Interviewer: The target is the thiamine S protein from Euryarchaeota: MLCRFTLIPDGDVLVYRGRPGDTYETALLSFGLNPDTALIFRRGRSVPQDEEITGEEAGIFLASSRG

The starting binder is a nanobody: EVQLVESGGGLVQAGGSLRLFCAASGFTLSNDLTAWLRQAPGKRREWVADIESDGSTYYADSVKDRFTISRDNAKNTVSLQMNSLKPEDTAIYFCARLRLPPDVPAYSLTGGDAYWGQGTQVTVSS

Modelled complex:
Amino acid sequence: MLCRFTLIPDGDVLVYRGRPGDTYETALLSFGLNPDTALIFRRGRSVPQDEEITGEEAGIFLASSRG
Amino acid sequence: EVQLVESGGGLVQAGGSLRLFCAASGFTLSNDLTAWLRQAPGKRREWVADIESDGSTYYADSVKDRFTISRDNAKNTVSLQMNSLKPEDTAIYFCARLRLPPDVPAYSLTGGDAYWGQGTQVTVSS
Repeated sequence: MLCRFTLIPDGDVLVYRGRPGDTYETALLSFGLNPDTALIFRRGRSVPQDEEITGEEAGIFLASSRG
Repeated sequence: EVQLVESGGGLVQAGGSLRLFCAASGFTLSNDLTAWLRQAPGKRREWVADIESDGSTYYADSVKDRFTISRDNAKNTVSLQMNSLKPEDTAIYFCARLRLPPDVPAYSLTGGDAYWGQGTQVTVSS
């Protein structure tokens, strides 16, 4: 099962091929992203990173570092 | 030589239809993920639809029930039938091909893992 992740605001698209039970955090780590700097959104609502991936697409907002 | 070439774009009135084509040379599309993405002026790239090697099709919520992706293995092409077009569908539409080896869980569709065409312009007037 594939999930397509769009990085916001840059528009880059990453594709995750997951196994049943994989979470959004698992996908972030496999992309080499730091979960502490990322928020997951689906259909305009934030989604907990420990939630199982259950859709075809999601958004990733990358928070800038403090400053 | 490996190439992807999009065609079929143009100007159409809202409510109208267009069919886009993505033709491949130098490789066989049926072994890969083939995706359509689009980018409107001043906006980020947006995944639209894709077809996997097994023929499974997937659509972004914004185009679901209006767009249909299909593959013609004999012609080595993928097409995107776009119906009930809206002005917000106006964009350059890109075809991209991504190989998905079985034991690799993460890929960059817009980065170095995919081959991209040059794009075809779709303009939907109100």

Where do they meet?

Designer: Mainly along the target strand from Gly11 to Gly18. The binder's CDR3 loop pairs with it, backbone to backbone, through Pro105, Tyr107, Leu109 and Thr110. In CDR2, Asp50 and Glu52 form salt bridges with target Arg4. Numbering is sequential along each chain, not an antibody scheme. All structures and binding changes here are computed, not measured.

Interviewer: Is the target bound less tightly after E52S/P105R/T110D?

Designer: Yes, far less tightly, the prediction says. Serine cannot keep Glu52's salt bridge to target Arg4, arginine replaces a proline resting on target Tyr16, and aspartate replaces a threonine hydrogen-bonded to target Asp12. No reliable pose emerges to separate these effects. The starting design remains the template.

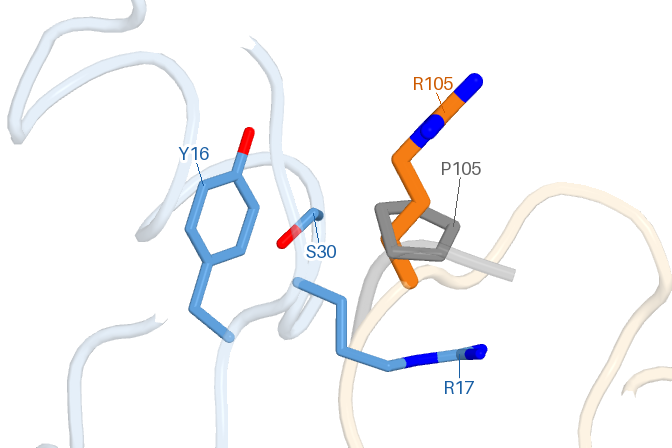
P105R beside target Tyr16, Arg17 and Ser30, with the old side chain gray, the new one orange and target residues blue. Each close-up shows one of several predicted models, with close polar atoms joined by dashes; the text follows the consensus of the predictions, so the two can differ.

Interviewer: Does P102E/T110N weaken or strengthen the grip?

Designer: It is predicted to weaken it. Binder Pro102 only grazes target Arg17, whereas Thr110 bonds to target Asp12 and Val13. Asparagine may fit there less well, but the new pose is too uncertain to tell.

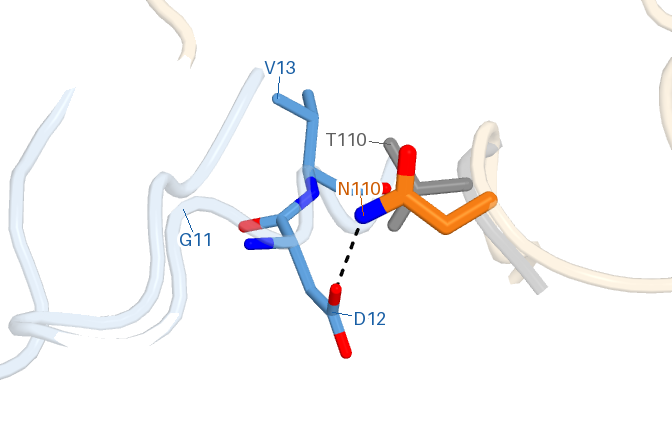
T110N with target Gly11, Asp12 and Val13.

Interviewer: Does D50T/L98D/L100Q tend to improve or spoil binding?

Designer: It spoils predicted binding badly, leaving no dependable pose. The binder gives up an acid paired with target Arg4, and two leucines covering target Val15 and Leu2 turn polar, probably a poor match for those greasy side chains.

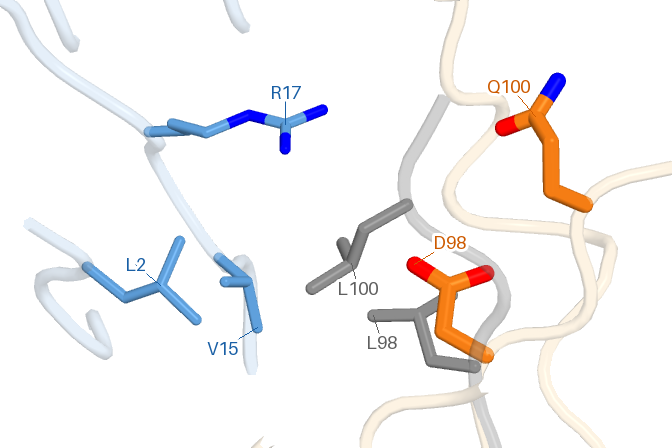
L98D/L100Q laid onto the template's pose, with target Leu2, Val15 and Arg17.

Interviewer: Does binding rise after Y58F/Y107H?

Designer: No, it falls steeply in the model. Binder position 58, against target Arg4 and Glu56, loses its hydroxyl. Position 107, which covers target Val15 and bonds to Arg17, gets a smaller, more polar ring. The resulting contacts are unresolved.

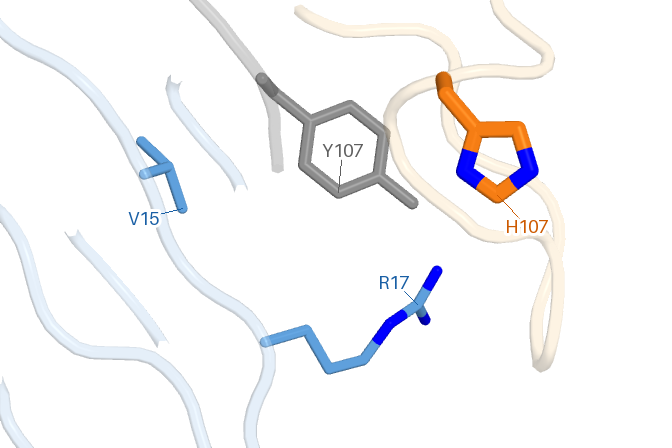
Y107H laid onto the template's pose, with target Val15 and Arg17.

Interviewer: How does V104R/P105R/T110Y alter the interaction?

Designer: The predicted interaction is enhanced, and this becomes the template. Binder Arg104 gains a backbone hydrogen bond to target Arg17, which valine hardly reaches. Arg105 keeps the strand pairing, adds a bond to that same residue's backbone and lies against target Arg19 despite their like charges. Tyr110 still touches target Asp12 but loses threonine's hydrogen bonds. The gains around target Arg17 plausibly outweigh that loss.

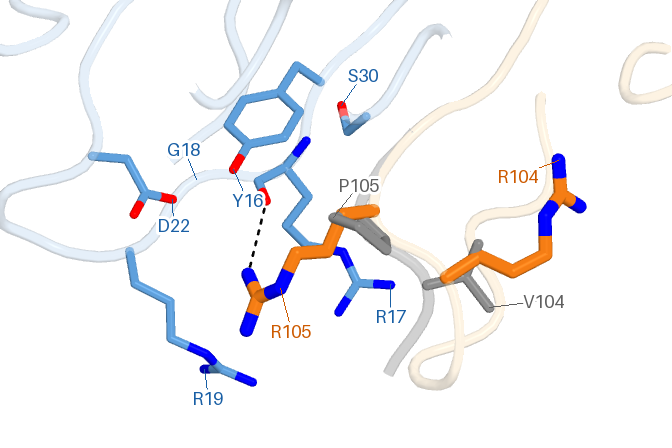
V104R/P105R with target Tyr16, Arg17, Arg19 and Asp22.

Interviewer: Is the target held less tightly after E52M/R105I/Y107H?

Designer: Yes, much less tightly by prediction, with no trustworthy pose. Methionine removes a charge paired with target Arg4, isoleucine puts a branched hydrophobe beside target Tyr16 and Arg19, and histidine again replaces the ring over target Val15. Any of them could contribute.

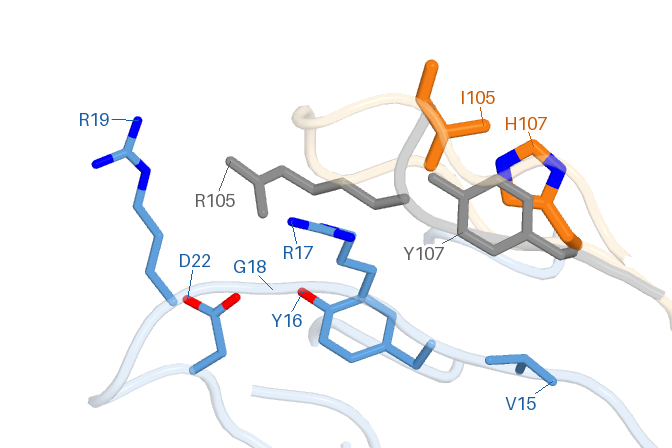
R105I/Y107H with target Val15 through Arg19 and Asp22.

Interviewer: Does Y58T/L98Y/Y107I loosen or tighten the grip?

Designer: It greatly loosens the modelled grip. The binder loses two aromatic rings, and both side chains meeting target Val15, at 98 and 107, change shape. Disrupted packing is a reasonable guess, though no firm pose confirms it.

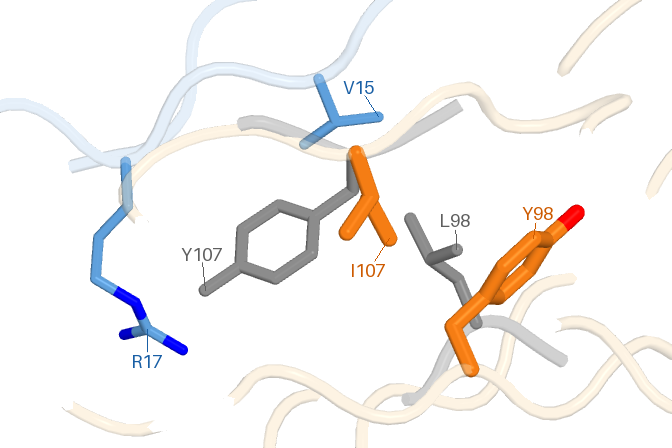
L98Y/Y107I laid onto the template's pose, with target Val15 and Arg17.

Interviewer: Does Y58H/Y107L/Y110D help or harm binding?

Designer: It does large harm to predicted binding. Binder Leu107 keeps the backbone bond to target Val15 but loses tyrosine's packing on Val15 and Arg17, along with the hydrogen bond to Arg17. His58 gains a bond to target Glu56, while Asp110 sits near the like charge of target Asp12. I suspect the missing ring at 107, although this trial doesn't isolate it.

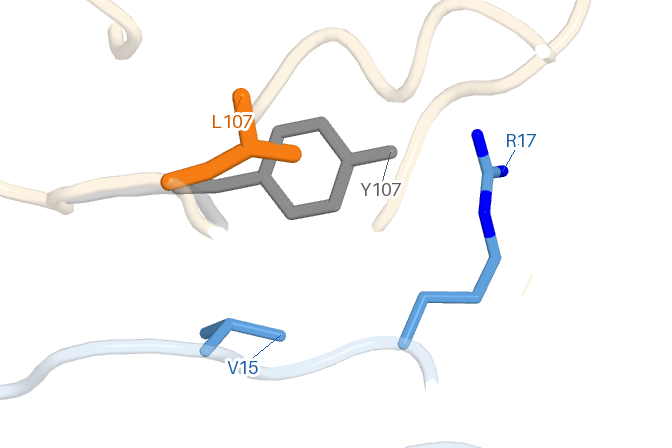
Y107L with target Val15 and Arg17.

Interviewer: Does binding go up with R105H/Y107V/L109V?

Designer: No, computed binding drops sharply. All three binder positions pair with the target strand, at Arg17, Val15 and Val13 respectively. Shorter side chains may support that pairing poorly, but the variant cannot be placed with confidence.

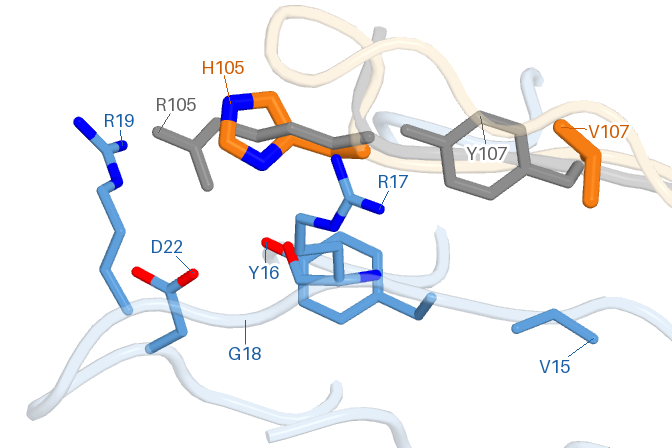
R105H/Y107V with target Val15 through Arg19 and Asp22.

Interviewer: What does P102E/R105Q do to the interaction?

Designer: It leaves the predicted interaction about the same. Binder Gln105 preserves the bonds to target Arg17, avoids the like charge at Arg19, and hydrogen-bonds to target Tyr16 and Asp22. Glu102 stays peripheral. A positive charge at 105 thus seems dispensable, but the template doesn't change.

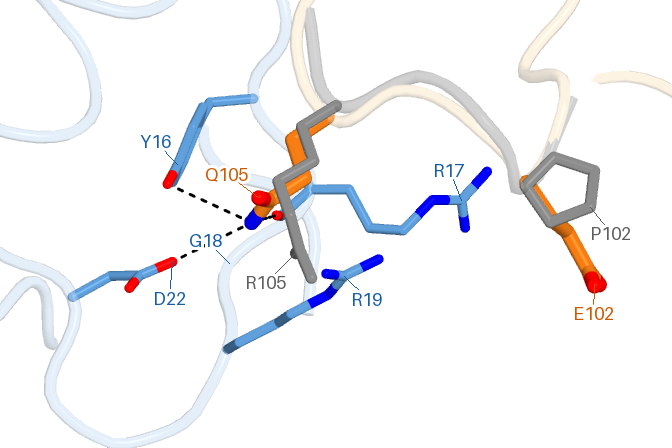
P102E/R105Q with target Tyr16 through Arg19 and Asp22.

Interviewer: Is the target bound less tightly after P102D/R104Y?

Designer: Yes, less tightly in the model. Binder Tyr104 lies along target Arg17, Gly18 and Arg19 but lacks the earlier backbone bond, and Asp102 makes no lasting contact. Elsewhere, Glu52 loses its bridge to target Arg4, and Tyr107 loses its packing on target Val15 and its bond to Arg17. The added surface apparently doesn't compensate.

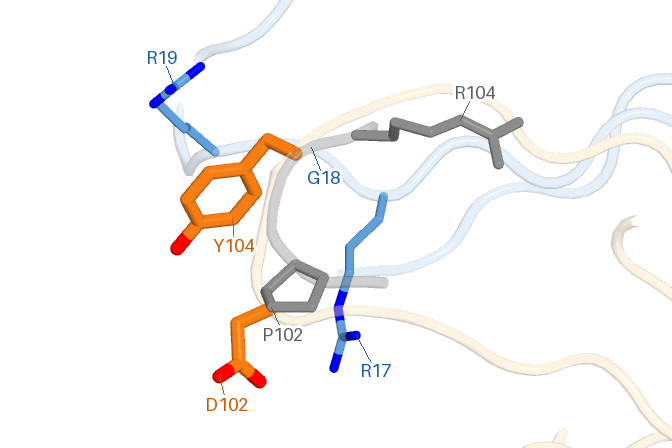
P102D/R104Y with target Arg17, Gly18 and Arg19, the old binder laid onto the new pose.

Interviewer: Does L29F/Y107F weaken or strengthen the hold?

Designer: It strengthens the predicted hold, and both mutations enter the template. Binder Phe107 keeps the backbone bond and packing at target Val15 while giving up the Arg17 contacts. Position 29, in CDR1, has no stable target contact before or after. The contacts don't explain this gain.

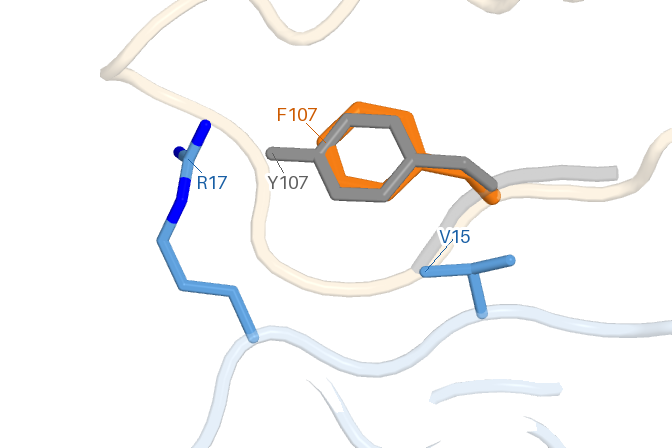
Y107F with target Val15 and Arg17.

Interviewer: Does L100G/R104I/L109R improve or spoil binding?

Designer: It is expected to spoil it severely, and no clear pose forms. Glycine removes the binder side chain touching target Leu2 and may loosen the loop. Isoleucine replaces an arginine bonded to target Arg17, and Arg109 brings charge to where leucine covers target Val13.

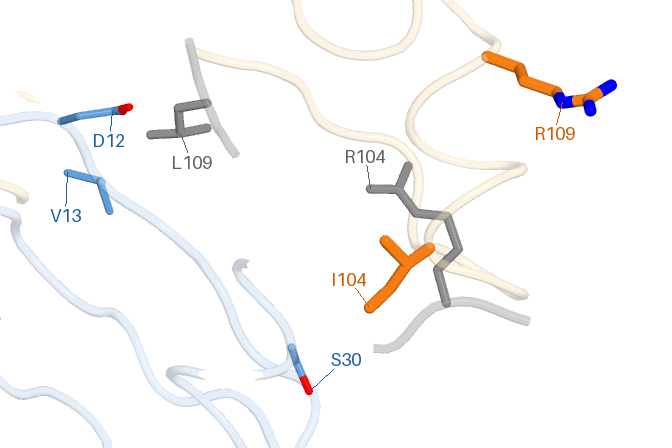
R104I/L109R laid onto the template's pose, with target Asp12, Val13 and Ser30.

Interviewer: Does binding rise after F107E/Y110R?

Designer: No, predicted binding falls a long way. Binder Arg110 might seem a natural partner for target Asp12, but there is no credible pose to show it. Meanwhile, glutamate replaces the ring on target Val15, probably a costly place for a charge.

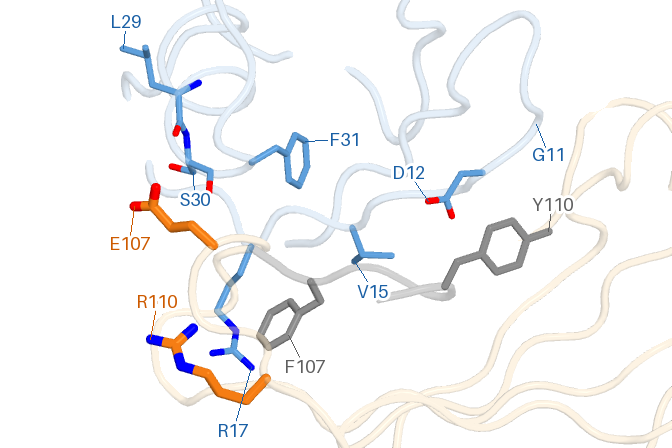
F107E/Y110R laid onto the template's pose, with target residues including Asp12, Val15, Arg17 and Phe31.

Interviewer: How does L33V/L100I change the interaction?

Designer: The modelled interaction is greatly diminished. Both binder leucines, one in CDR1 and one in CDR3, rest on target Leu2. Their replacements are hydrophobic too but branch nearer the backbone, so shape may matter here. Without a settled pose, that remains an inference.

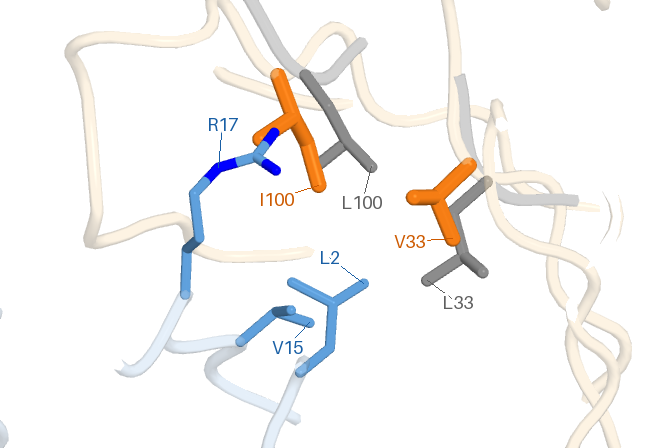
L33V/L100I with target Leu2, Val15 and Arg17.

Interviewer: Is the target held less tightly after F107Y/Y110K?

Designer: No, about equally tightly by prediction, so the template stays. Binder Tyr107 regains its bond to target Arg17, and Lys110 touches target Asp12 without forming a salt bridge. An extra hydrogen bond and an opposite charge need not add up to a gain.

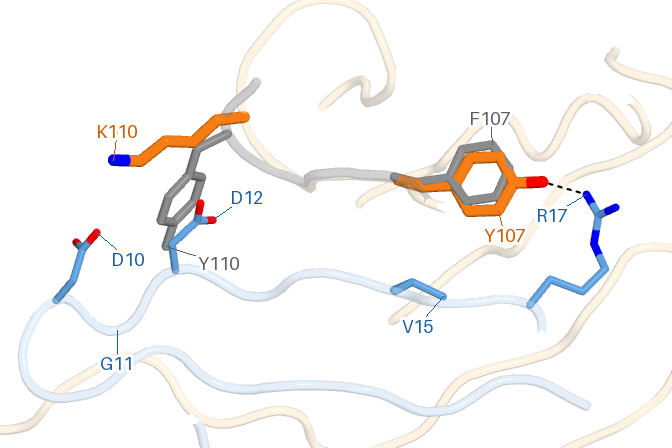
F107Y/Y110K with target Asp10, Gly11, Asp12, Val15 and Arg17.

Interviewer: Does P102E/R104A/F107Y weaken or strengthen the grip?

Designer: It weakens the computed grip. Binder Ala104 loses the backbone bond to target Arg17, although Tyr107 restores its own bond to that residue and Glu102 still only brushes it. Arginine at 104 may help position the loop.

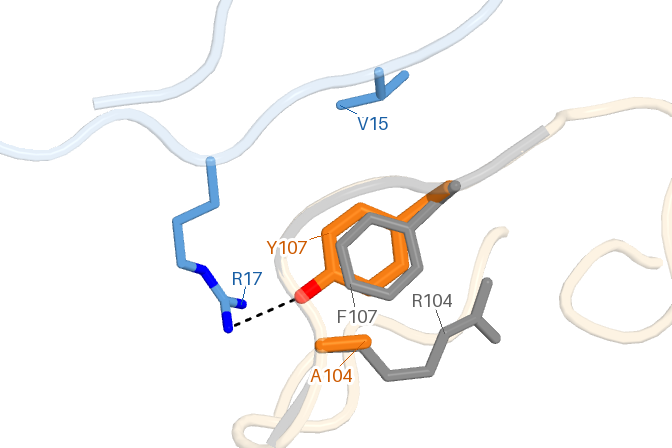
R104A/F107Y with target Val15 and Arg17.

Interviewer: Does L98F/R105D/Y110R tend to help or hurt binding?

Designer: It hurts predicted binding, and the pose shifts. In the current template, Arg105 bonds to target Tyr16 and Arg17 and forms a salt bridge with Asp22. Aspartate loses all of that, and binder Leu100 and Pro101 also lose their bonds to target Arg17. Phe98 still covers target Val15, while Arg110 moves to target Leu14 and Phe31. A short acid seems ill suited to 105.

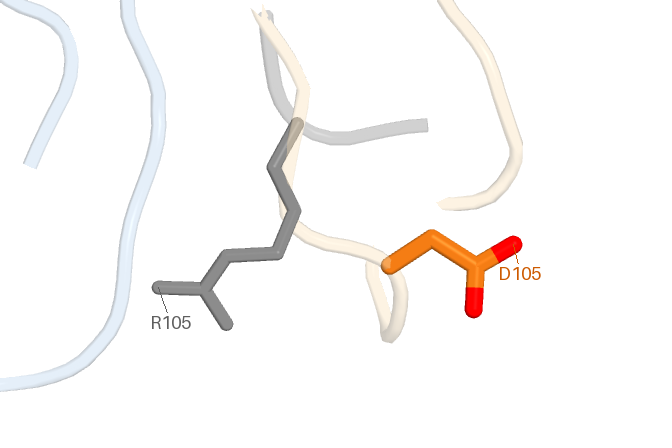
R105D, the old binder laid onto the new pose, with no target residue near enough to draw.

Interviewer: Does binding rise after Y58D/P102E/Y110D?

Designer: Yes, it is predicted to rise, and all three mutations are kept. Binder Asp58 adds a salt bridge to target Arg4, and Asp110 bonds to the backbone of target Val13. These gains seem to outweigh the nearby like charges of target Glu56 and Asp12. Glu102 remains at the fringe.

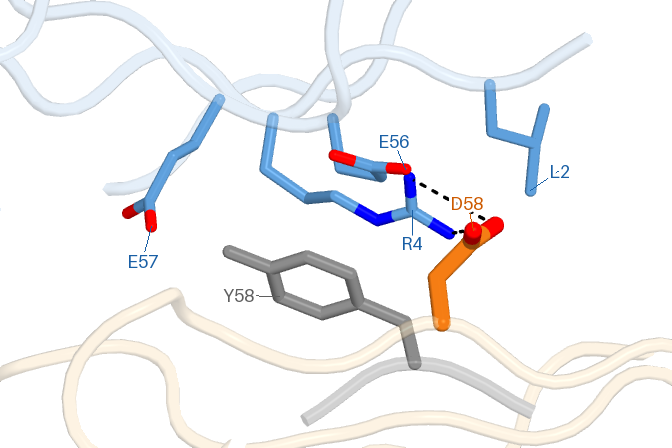
Y58D with target Leu2, Arg4, Glu56 and Glu57.

Interviewer: Which design comes out best overall?

Designer: The one carrying L29F/Y58D/P102E/V104R/P105R/Y107F/T110D. Its predicted binding is far better than the starting design's, with moderate confidence in the interface. Its sequence is: EVQLVESGGGLVQAGGSLRLFCAASGFTFSNDLTAWLRQAPGKRREWVADIESDGSTDYADSVKDRFTISRDNAKNTVSLQMNSLKPEDTAIYFCARLRLPEDRRAFSLDGGDAYWGQGTQVTVSS

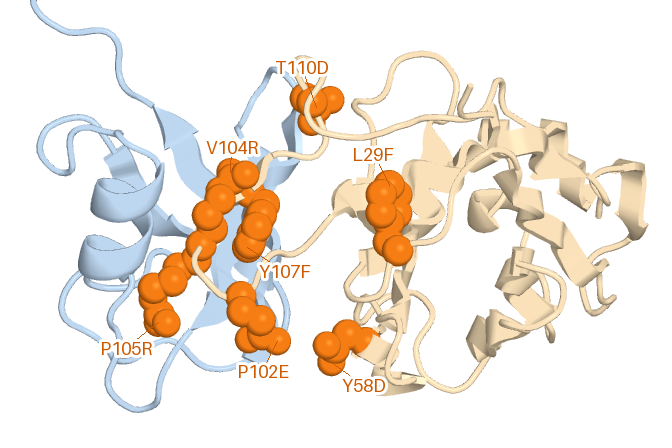
The final complex, with the target pale blue, the binder pale orange and side chains that differ from the start as orange spheres.

Interviewer: So what does this target want from a binder?

Designer: The predictions favor a CDR3 that hydrogen-bonds along target Val13, Val15 and Arg17 and covers the two valines with hydrophobic side chains. That means phenylalanine or tyrosine at binder position 107, with leucines retained at 33, 98, 100 and 109. They also favor arginine at 104, a long polar side chain such as arginine or glutamine at 105, and acids at 50, 52 and 58 around target Arg4. Position 110 accepts varied chemistry, and 102 makes little contact.

They disfavor smaller or charged residues at 107, charges in place of those leucines, aspartate at 105 and removal of the CDR2 acids. Since every trial combines mutations, each of these preferences is an inference.